# Fitting a helical minibinder to a chemoreceptor zinc-binding domain

How does a protein grip a surface that is only partly oily? At this site, serines and threonines lie among hydrophobic and charged side chains, mostly on helices. Burying a hydrophobic group is generally favorable, but burying a polar one takes away its water, so a binder has to balance the two.

Our target is a bacterial chemoreceptor zinc-binding domain-containing protein, and our design is a minibinder of 81 residues. Every structure and binding outcome here comes from computation rather than experiment.

The target sequence, possibly one domain of the full protein: MVHKEEIMKAISAHGLWKSRLTRAIETGKTDATVETVRADNQCAFGKWLHGMTLDAKDKLSPHYKEVRALHAKFHEVASHVLELALSGKKQEAQRLLSLDGEYAKVSSQLTTAMSAWTKSLPAQ

The starting binder: SLLLRRYERRLRRLKREAVRVFMKAAKAKDSSGYDRRLVRIGRKIARILKKMGKDREARAVEKQASPDNVILLRQAIFLVL

A model of the two together, with the target as the first chain:
């Protein structure tokens, strides 16, 4: 059964990625690898999405499918920003994080899909 | 400058408060009070951003400053801060 609180926690946690990536751009350093950031199953939400807590019926939902796809894309874009930051390509990384950049676009698409998912759930 | 650093410290405090209020809203049976409080936080953030000359960022937050948009308001706050 999908609980709204899990999705709300994910919205909160994924909002912190901008600060993390900004620091990586400024310093050229991070305590994570590009590979672990790219993987969509290493964060708490990713473990929940891919785990056994969600049954087969929950995973057939169009909302689940859209959120899972956008979550994977979010990690792909975040890892790309990190890769650029670690390669010293600060201006290109900053462009992706700008309000017009791919990070902001995919972050907003994911958040919108998570919001729609919460509204589709029965009263909890 | 001292003024800019003061604005930045205020924005960091408001961002932390927004996180706390958002999570309280997520756990509440009736979130309406927390939703309105989050809107007030968003409007304070937008005013400070305008004073710093960050009009695009302020408008991005203002666009979402409604009790009906609290998830998107939170998102906007974190995109601009």
């Amino acid at each position: 059964m999908v609980h709204k609180e899990e999705i709300m926690k994910a919205i909160s946690a994924h909002g912190l990625w901008k600060s993390r990536l900004t620091r990586a751009i400024e310093t050229g350093k991070t305590d994570a690898t590009v590979e672990t950031v790219r993987a969509d199953n290493q964060c708490a939400f990713g473990k929940w999405l891919h785990g056994m807590t969600l049954d087969a019926k929950d995973k057939l939902s169009p909302h689940y499918k859209e959120v899972r796809a956008l979550h994977a894309k979010f990690h792909e874009v975040a890892s790309h920003v990190l890769e650029l930051a670690l390669s010293g390509k600060k201006q290109e990384a900053q462009r992706l994080l700008s309000l017009d950049g791919e990070y902001a676009k995919v972050s907003s698409q994911l958040t919108t899909a998570m919001s729609a998912w919460t509204k589709s759930l029965p009263a909890q | 400058s001292l003024l800019l650093r003061r604005y930045e410290r205020r924005l960091r405090r408001l961002k932390r408060e927004a996180v706390r209020v958002f999570m309280k809203a997520a756990k509440a049976k009736d979130s309406s009070g927390y939703d309105r409080r989050l809107v007030r936080i968003g409007r304070k953030i937008a005013r400070i951003l305008k004073k710093m000359g960050k009009d695009r960022e302020a408008r991005a937050v203002e666009k979402q400053a409604s009790p009906d948009n609290v998830i998107l308001l939170r998102q906007a706050i974190f995109l601009v801060l």

We build each variant on the best design so far, called the reference, and judge it against that design. Target residues are always labelled as such, and all others belong to the binder.

## Helix 1 and the end of helix 4

We begin with K27N, in helix 1, where the lysine rests against target E5. Predicted affinity is essentially unchanged, so the starting design remains the reference. The asparagine finds no lasting partner, and M23 lets go of target K9, which suggests that neither original contact contributes much.

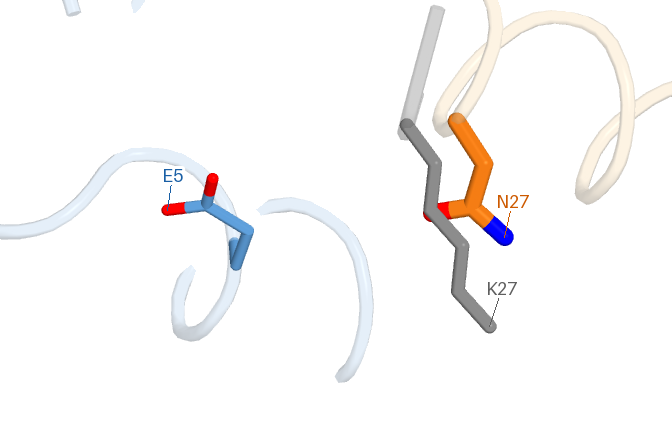
K27N beside target E5, with the old side chain in gray, the new one in orange and the target in blue. Dashes in these pictures mark polar contacts in a single prediction; the description keeps to bonds found in a majority of the models.

Now consider L79Y, in helix 4. The leucine lies against target A104, while its backbone hydrogen-bonds to target K18. This variant underperforms in silico.

Tyrosine keeps both interactions, adds packing against target K18, L99 and Y103, and hydrogen-bonds to the backbone of target L97. But look at helix 1: K15 loses target S19, F22 loses target I11, and M23 loses target K9. The larger ring may make room for itself by shifting the whole binder.

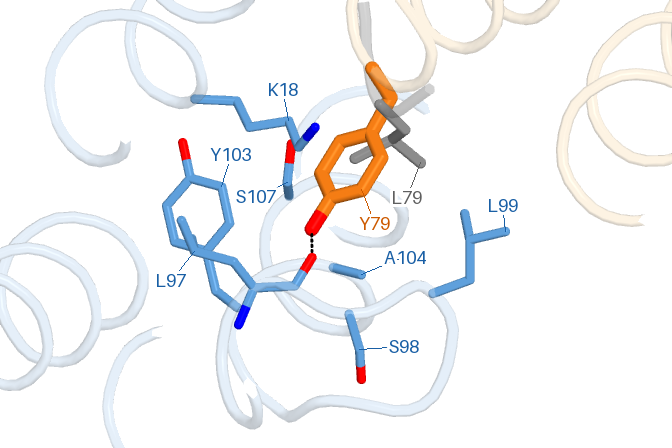
L79Y among target K18, L97, L99, Y103 and A104.

The next variant pairs F22S with L79H. In helix 1, F22 covers target M8, I11 and S12, and L79 has its contacts with target K18 and A104. Predicted affinity decreases sharply, and no reliable bound arrangement emerges. Losing a broad hydrophobic contact could be responsible, as could putting a polar ring in place of leucine, and we cannot separate the two.

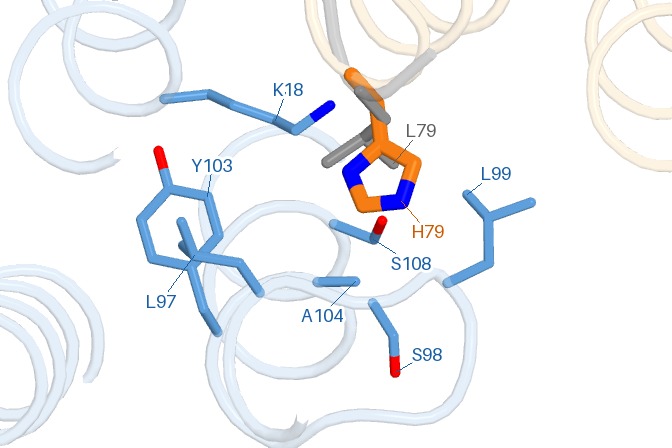
L79H near target K18, L99, Y103 and A104, with the variant superimposed on the earlier design's pose.

## Helix 3 and the face of helix 4

What about R56W together with L79R? In helix 3, R56 forms a salt bridge with target D100, while L79 sits against target A104. The calculation strongly disfavors the pair and cannot place the binder with confidence. Tryptophan cannot make that salt bridge, and arginine brings a charge to a hydrophobic contact, so either could be costly.

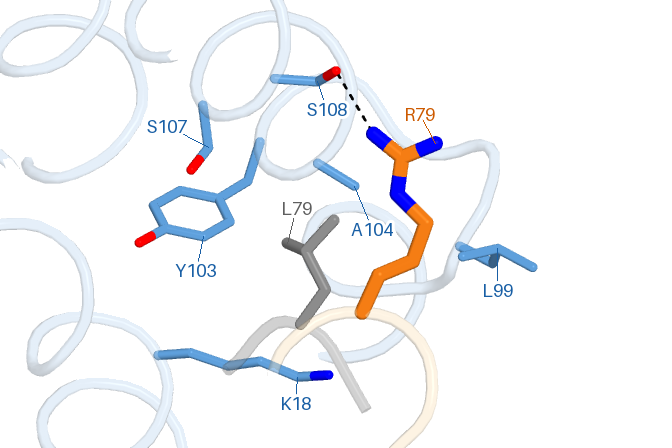
L79R with target K18, L99, Y103 and A104 around it.

We turn to E57D with L79F. The glutamate only grazes target L99, and the leucine again starts out against target A104. This combination is predicted to be very harmful, leaving no trustworthy complex to inspect. Phenylalanine preserves the hydrophobic character of position 79, so its shape may be the difficulty, although the shorter acid at 57 could contribute.

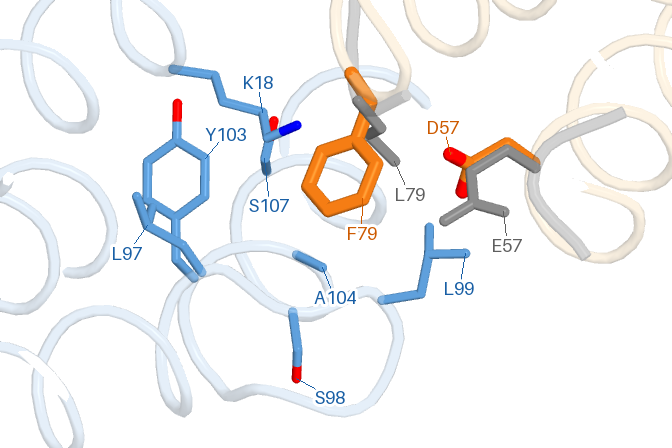
L79F and E57D near target K18, L99, Y103 and A104.

Q75I changes a glutamine in helix 4 that hydrogen-bonds to target S107 and T111, including the serine's backbone, and also leans on the threonine. Predicted affinity decreases steeply. The binding geometry becomes uncertain, but the chemistry suggests a reason: isoleucine has no side-chain donor or acceptor to offer those hydroxyl groups.

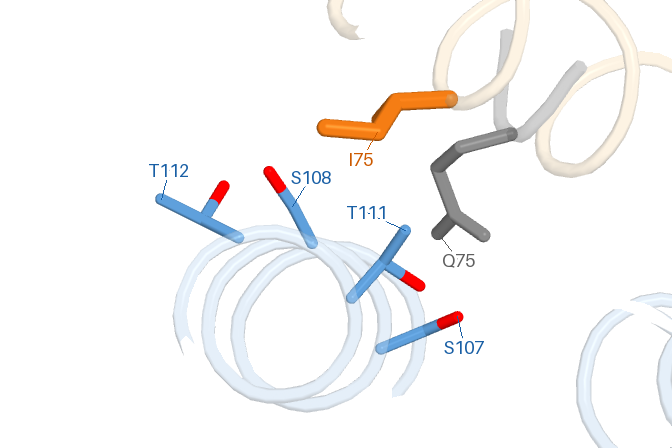
Q75I facing target S107, S108, T111 and T112.

Next come K15L and L79F together. K15 hydrogen-bonds to target S19, and L79 meets target K18 and A104. The variant underperforms badly in silico, with no dependable placement on the target. Both variants containing L79F fare poorly, which casts suspicion on the ring, but leucine at 15 also cannot make the lysine's hydrogen bond.

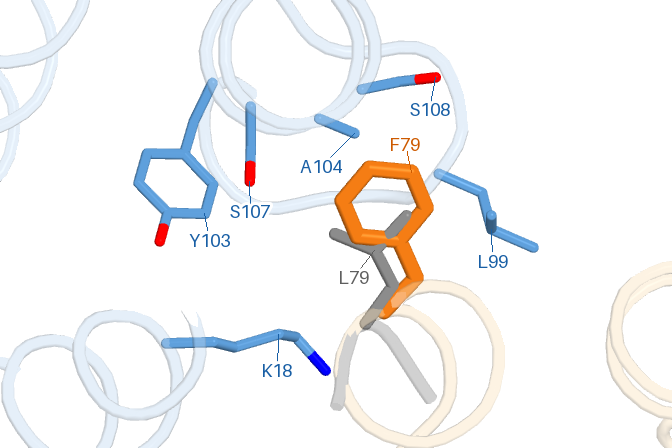
L79F alongside target K18, L99, Y103 and A104.

Still working from the starting design, we try L72M in helix 4, where leucine just brushes target T111 and T112. Predicted affinity increases, and this variant becomes the reference. Methionine settles against target T111, while K27 loses its contact with target E5. An unbranched, flexible side chain probably reaches the threonine more easily than leucine does.

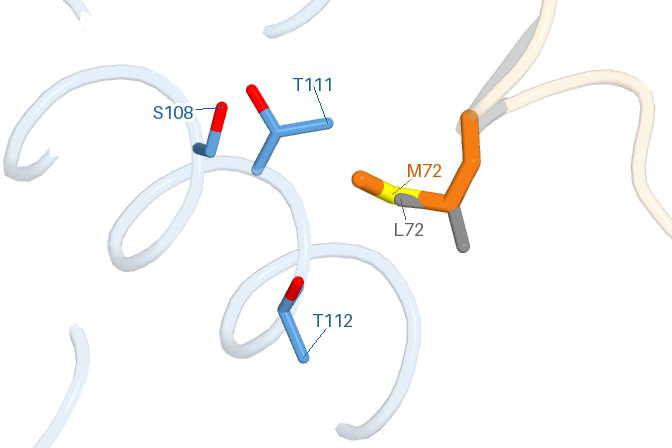
L72M opposite target S108, T111 and T112.

## The loop after helix 1

K29E reverses the charge of a loop residue that has no persistent contact with the target. The replacement is predicted to be harmless, but brings no gain and is not kept. Glutamate finds no partner either, so the charge here probably matters little.

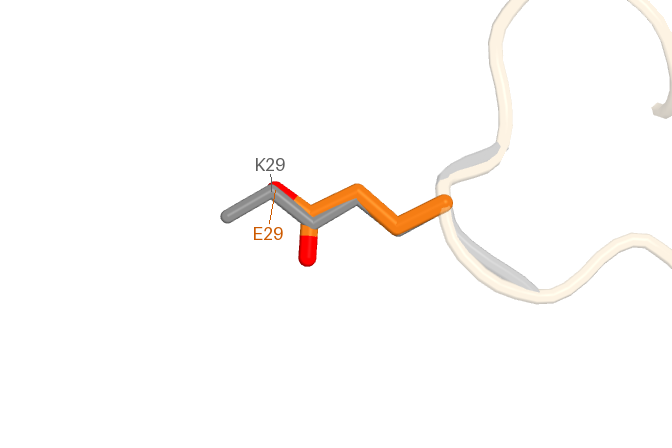
K29E, with no target residue near enough to be drawn.

Next door, A28S adds a hydroxyl to an alanine that also stays clear of the target. The calculation has no real preference, and the reference stands. Serine remains out of steady contact too, presumably leaving the interface as it is.

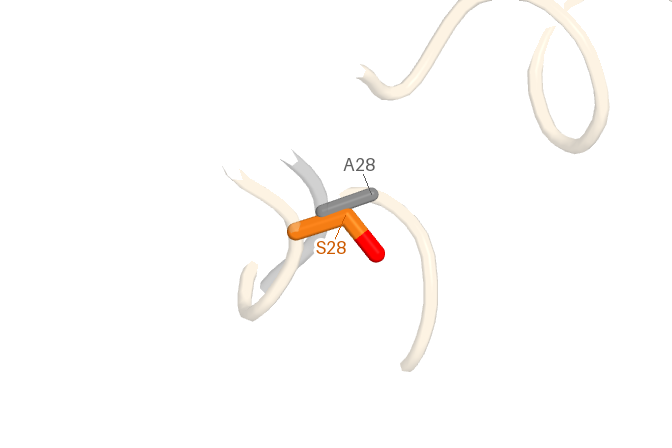
A28S, shown without target residues because none is close enough.

## The middle of helix 4 and its neighbors

Q75Y acts on the glutamine that, in the current reference, hydrogen-bonds to target S107, S108 and T111. It is heavily disfavored by the calculation. Tyrosine lies against all three residues but hydrogen-bonds to none of them, bonding instead to the backbone of target A104. Nearby, V80 loses target L99. The likely problem is geometry, since a hydroxyl at the tip of a rigid ring cannot reproduce the bonds of a flexible amide.

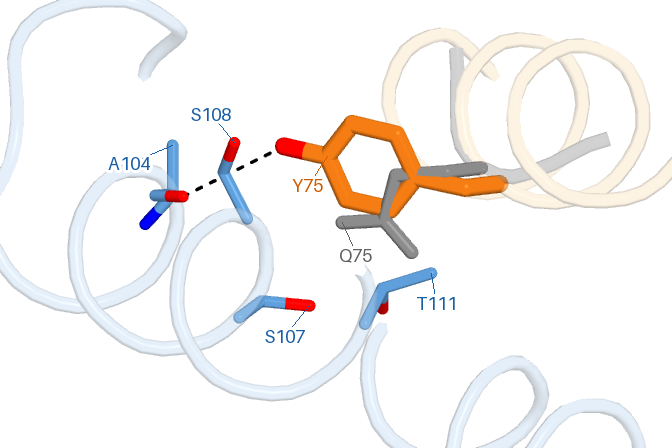
Q75Y with target A104, S107, S108 and T111.

Now we combine F78I and L79R. F78 covers target G15 and L16, and L79 touches target A104. Predicted affinity decreases greatly.

Isoleucine reaches only target G15. Arginine keeps the contacts of the leucine and adds packing and a backbone hydrogen bond at target L99, which V80 no longer touches. Poorer coverage of target L16 and a bulky charge at 79 are both plausible causes.

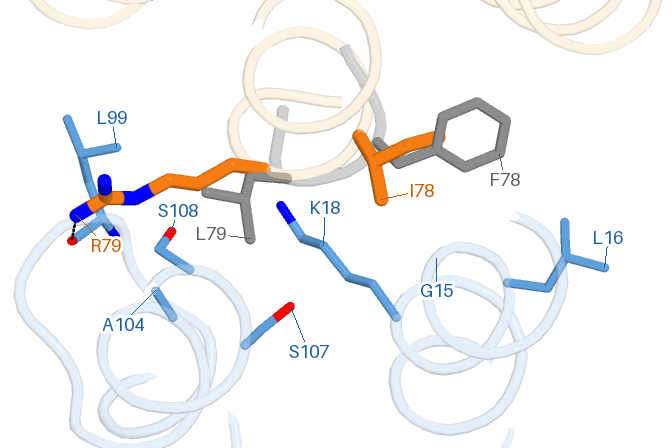
F78I and L79R near target G15, L16, K18, L99 and A104.

F78M, on its own, replaces the same ring over target G15 and L16. This variant outperforms the reference in silico, so we carry F78M forward with L72M. Methionine holds both contacts, and L79 gains one with target Y103. Perhaps the pliable chain still spans its patch while letting the neighboring leucine seat more closely.

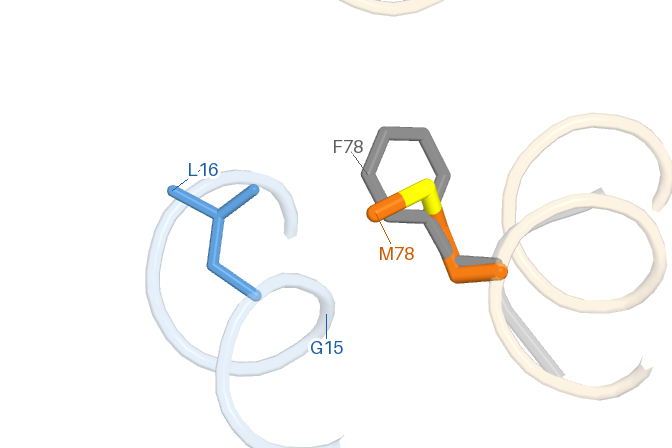
F78M over target G15 and L16.

## Helix 3 and the target's polar patch

Take E57Q together with Q75Y. E57 now rests on target L99, and Q75 bonds to target S107, S108 and T111. The pair is predicted to be severely harmful.

Glutamine at 57 keeps its contact, while tyrosine bonds to the backbones of target A104 and S108. R56 and L79 gain target L99, but V80 loses it, and L79 loses target Y103. Since Q75Y alone does similar damage in the previous reference, it is the likelier cause.

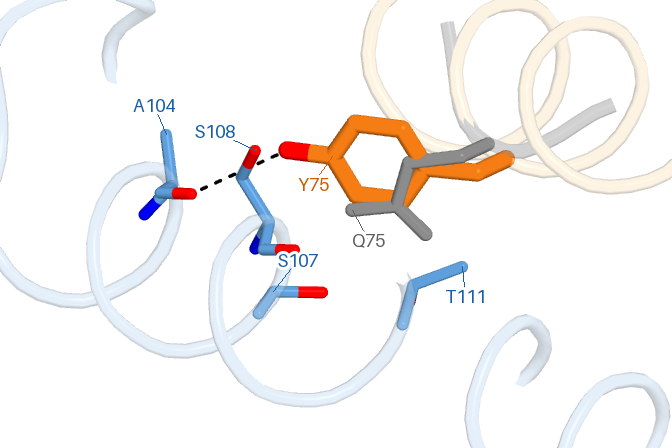
Q75Y beside target A104, S107, S108 and T111.

E57N shortens and neutralizes the glutamate lying against target L99. Predicted affinity holds about steady, and we retain E57. Asparagine only skims that leucine, which suggests that neither the charge nor this contact is essential.

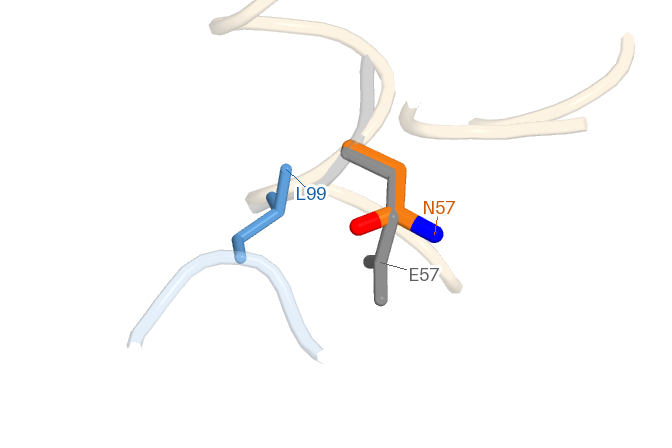
E57N next to target L99.

Farther along helix 3, Q64Y puts an aromatic ring where glutamine has no stable target partner. The variant performs much like the reference in silico and is set aside. Tyrosine makes no lasting contact either, so its extra surface apparently goes unused.

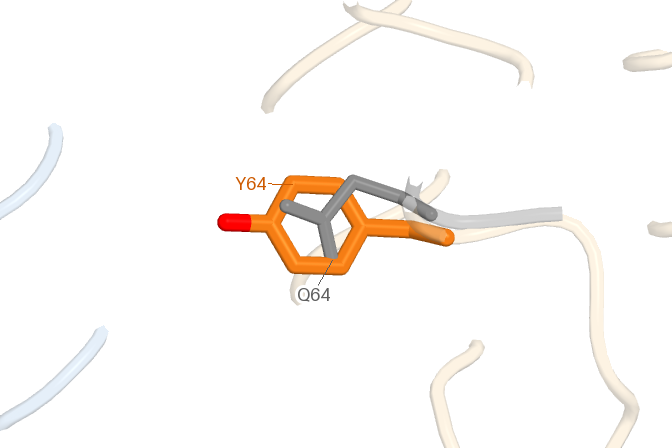
Q64Y, with no target residue within drawing range.

## Along helix 4 and out to helix 2

I71F and R74F arrive together. I71 touches target M8, I11 and S115, while R74 lies against target S12 and hydrogen-bonds to its side chain and backbone. The calculation favors this variant, and it becomes the reference.

F71 keeps the old contacts and extends to target M114 and T118. F74 gives up the hydrogen bonds and packs against target I11 and S12. Elsewhere, M72 gains target S108 and T112, and A26 gains target E5. Q75 loses its bonds to target S108 and T111 but holds target S107, and V80 slips from target L99. Broader hydrophobic burial probably outweighs these losses, though we cannot credit either ring individually.

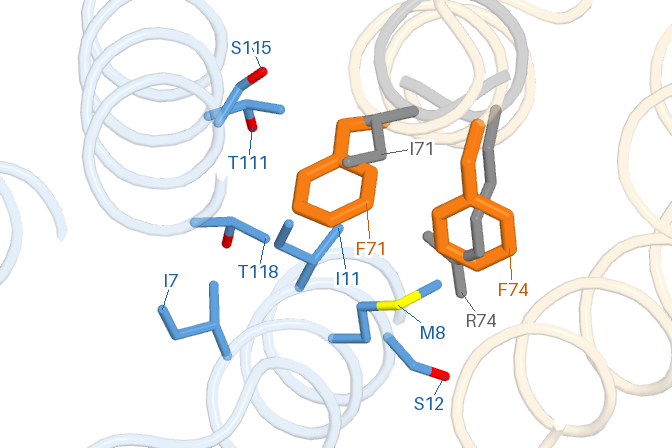
I71F and R74F among target M8, I11, S12, S115 and T118.

Now consider S31D with V80W. In helix 2, S31 is only just in touch with target K4, and V80 makes glancing contact with target K18 and L99. Predicted affinity decreases, so neither replacement is kept.

Aspartate forms a salt bridge with target K4, and tryptophan lies against target S98, L99 and A104. Q75 regains a bond to target S108 but stops packing against target S107, and L79 loses its contact with target L99. The large ring may crowd its neighbors, but the contacts alone do not explain the result.

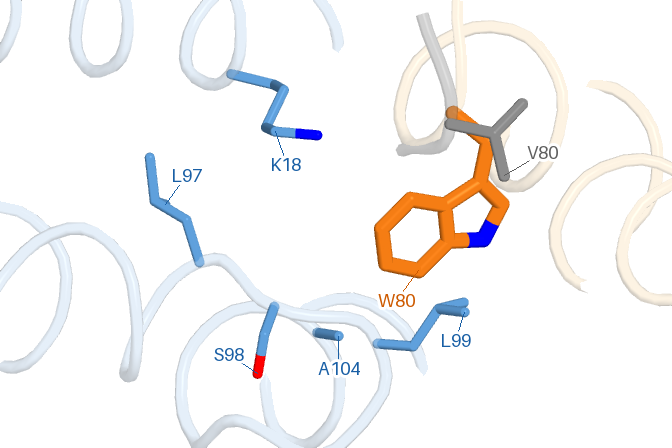
V80W near target K18, S98, L99 and A104.

## The interface as a whole

The best design carries I71F, L72M, R74F and F78M. It outperforms the starting binder by a wide margin in silico, and its interface is modelled with confidence.

Its sequence: SLLLRRYERRLRRLKREAVRVFMKAAKAKDSSGYDRRLVRIGRKIARILKKMGKDREARAVEKQASPDNVFMLFQAIMLVL

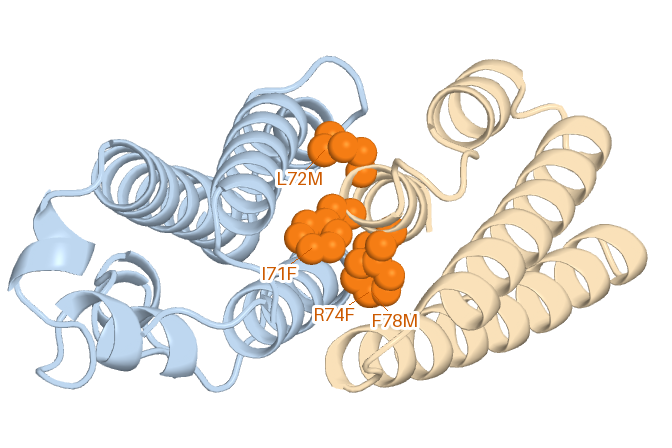
The whole final complex, with the target in pale blue, the binder in pale orange and the side chains that differ from the start as orange spheres.

So what does this target want? The predictions favor a largely hydrophobic face on helix 4. Phenylalanines at 71 and 74, tested only as a pair, cover the region around target M8, I11 and M114. Flexible methionines suit position 72, against target T111, and position 78, over target G15 and L16.

Within that face, the predictions favor keeping glutamine at 75, hydrogen-bonded to target S107, and leucine at 79, against target L99, Y103 and A104. Around it, F22 supplies hydrophobic packing, K15 bonds to target S19, and R56 pairs with target D100. These three seem worth preserving, although none is tested alone.

The calculations argue against isoleucine or tyrosine at 75 and against rings or arginine at 79, where only tyrosine is tried by itself. They also disfavor combining S31D with V80W, and are indifferent to the single replacements at 27, 28, 29, 57 and 64. Throughout, they favor side chains that fit alongside their neighbors, since a replacement can gain contacts of its own and still lower predicted affinity.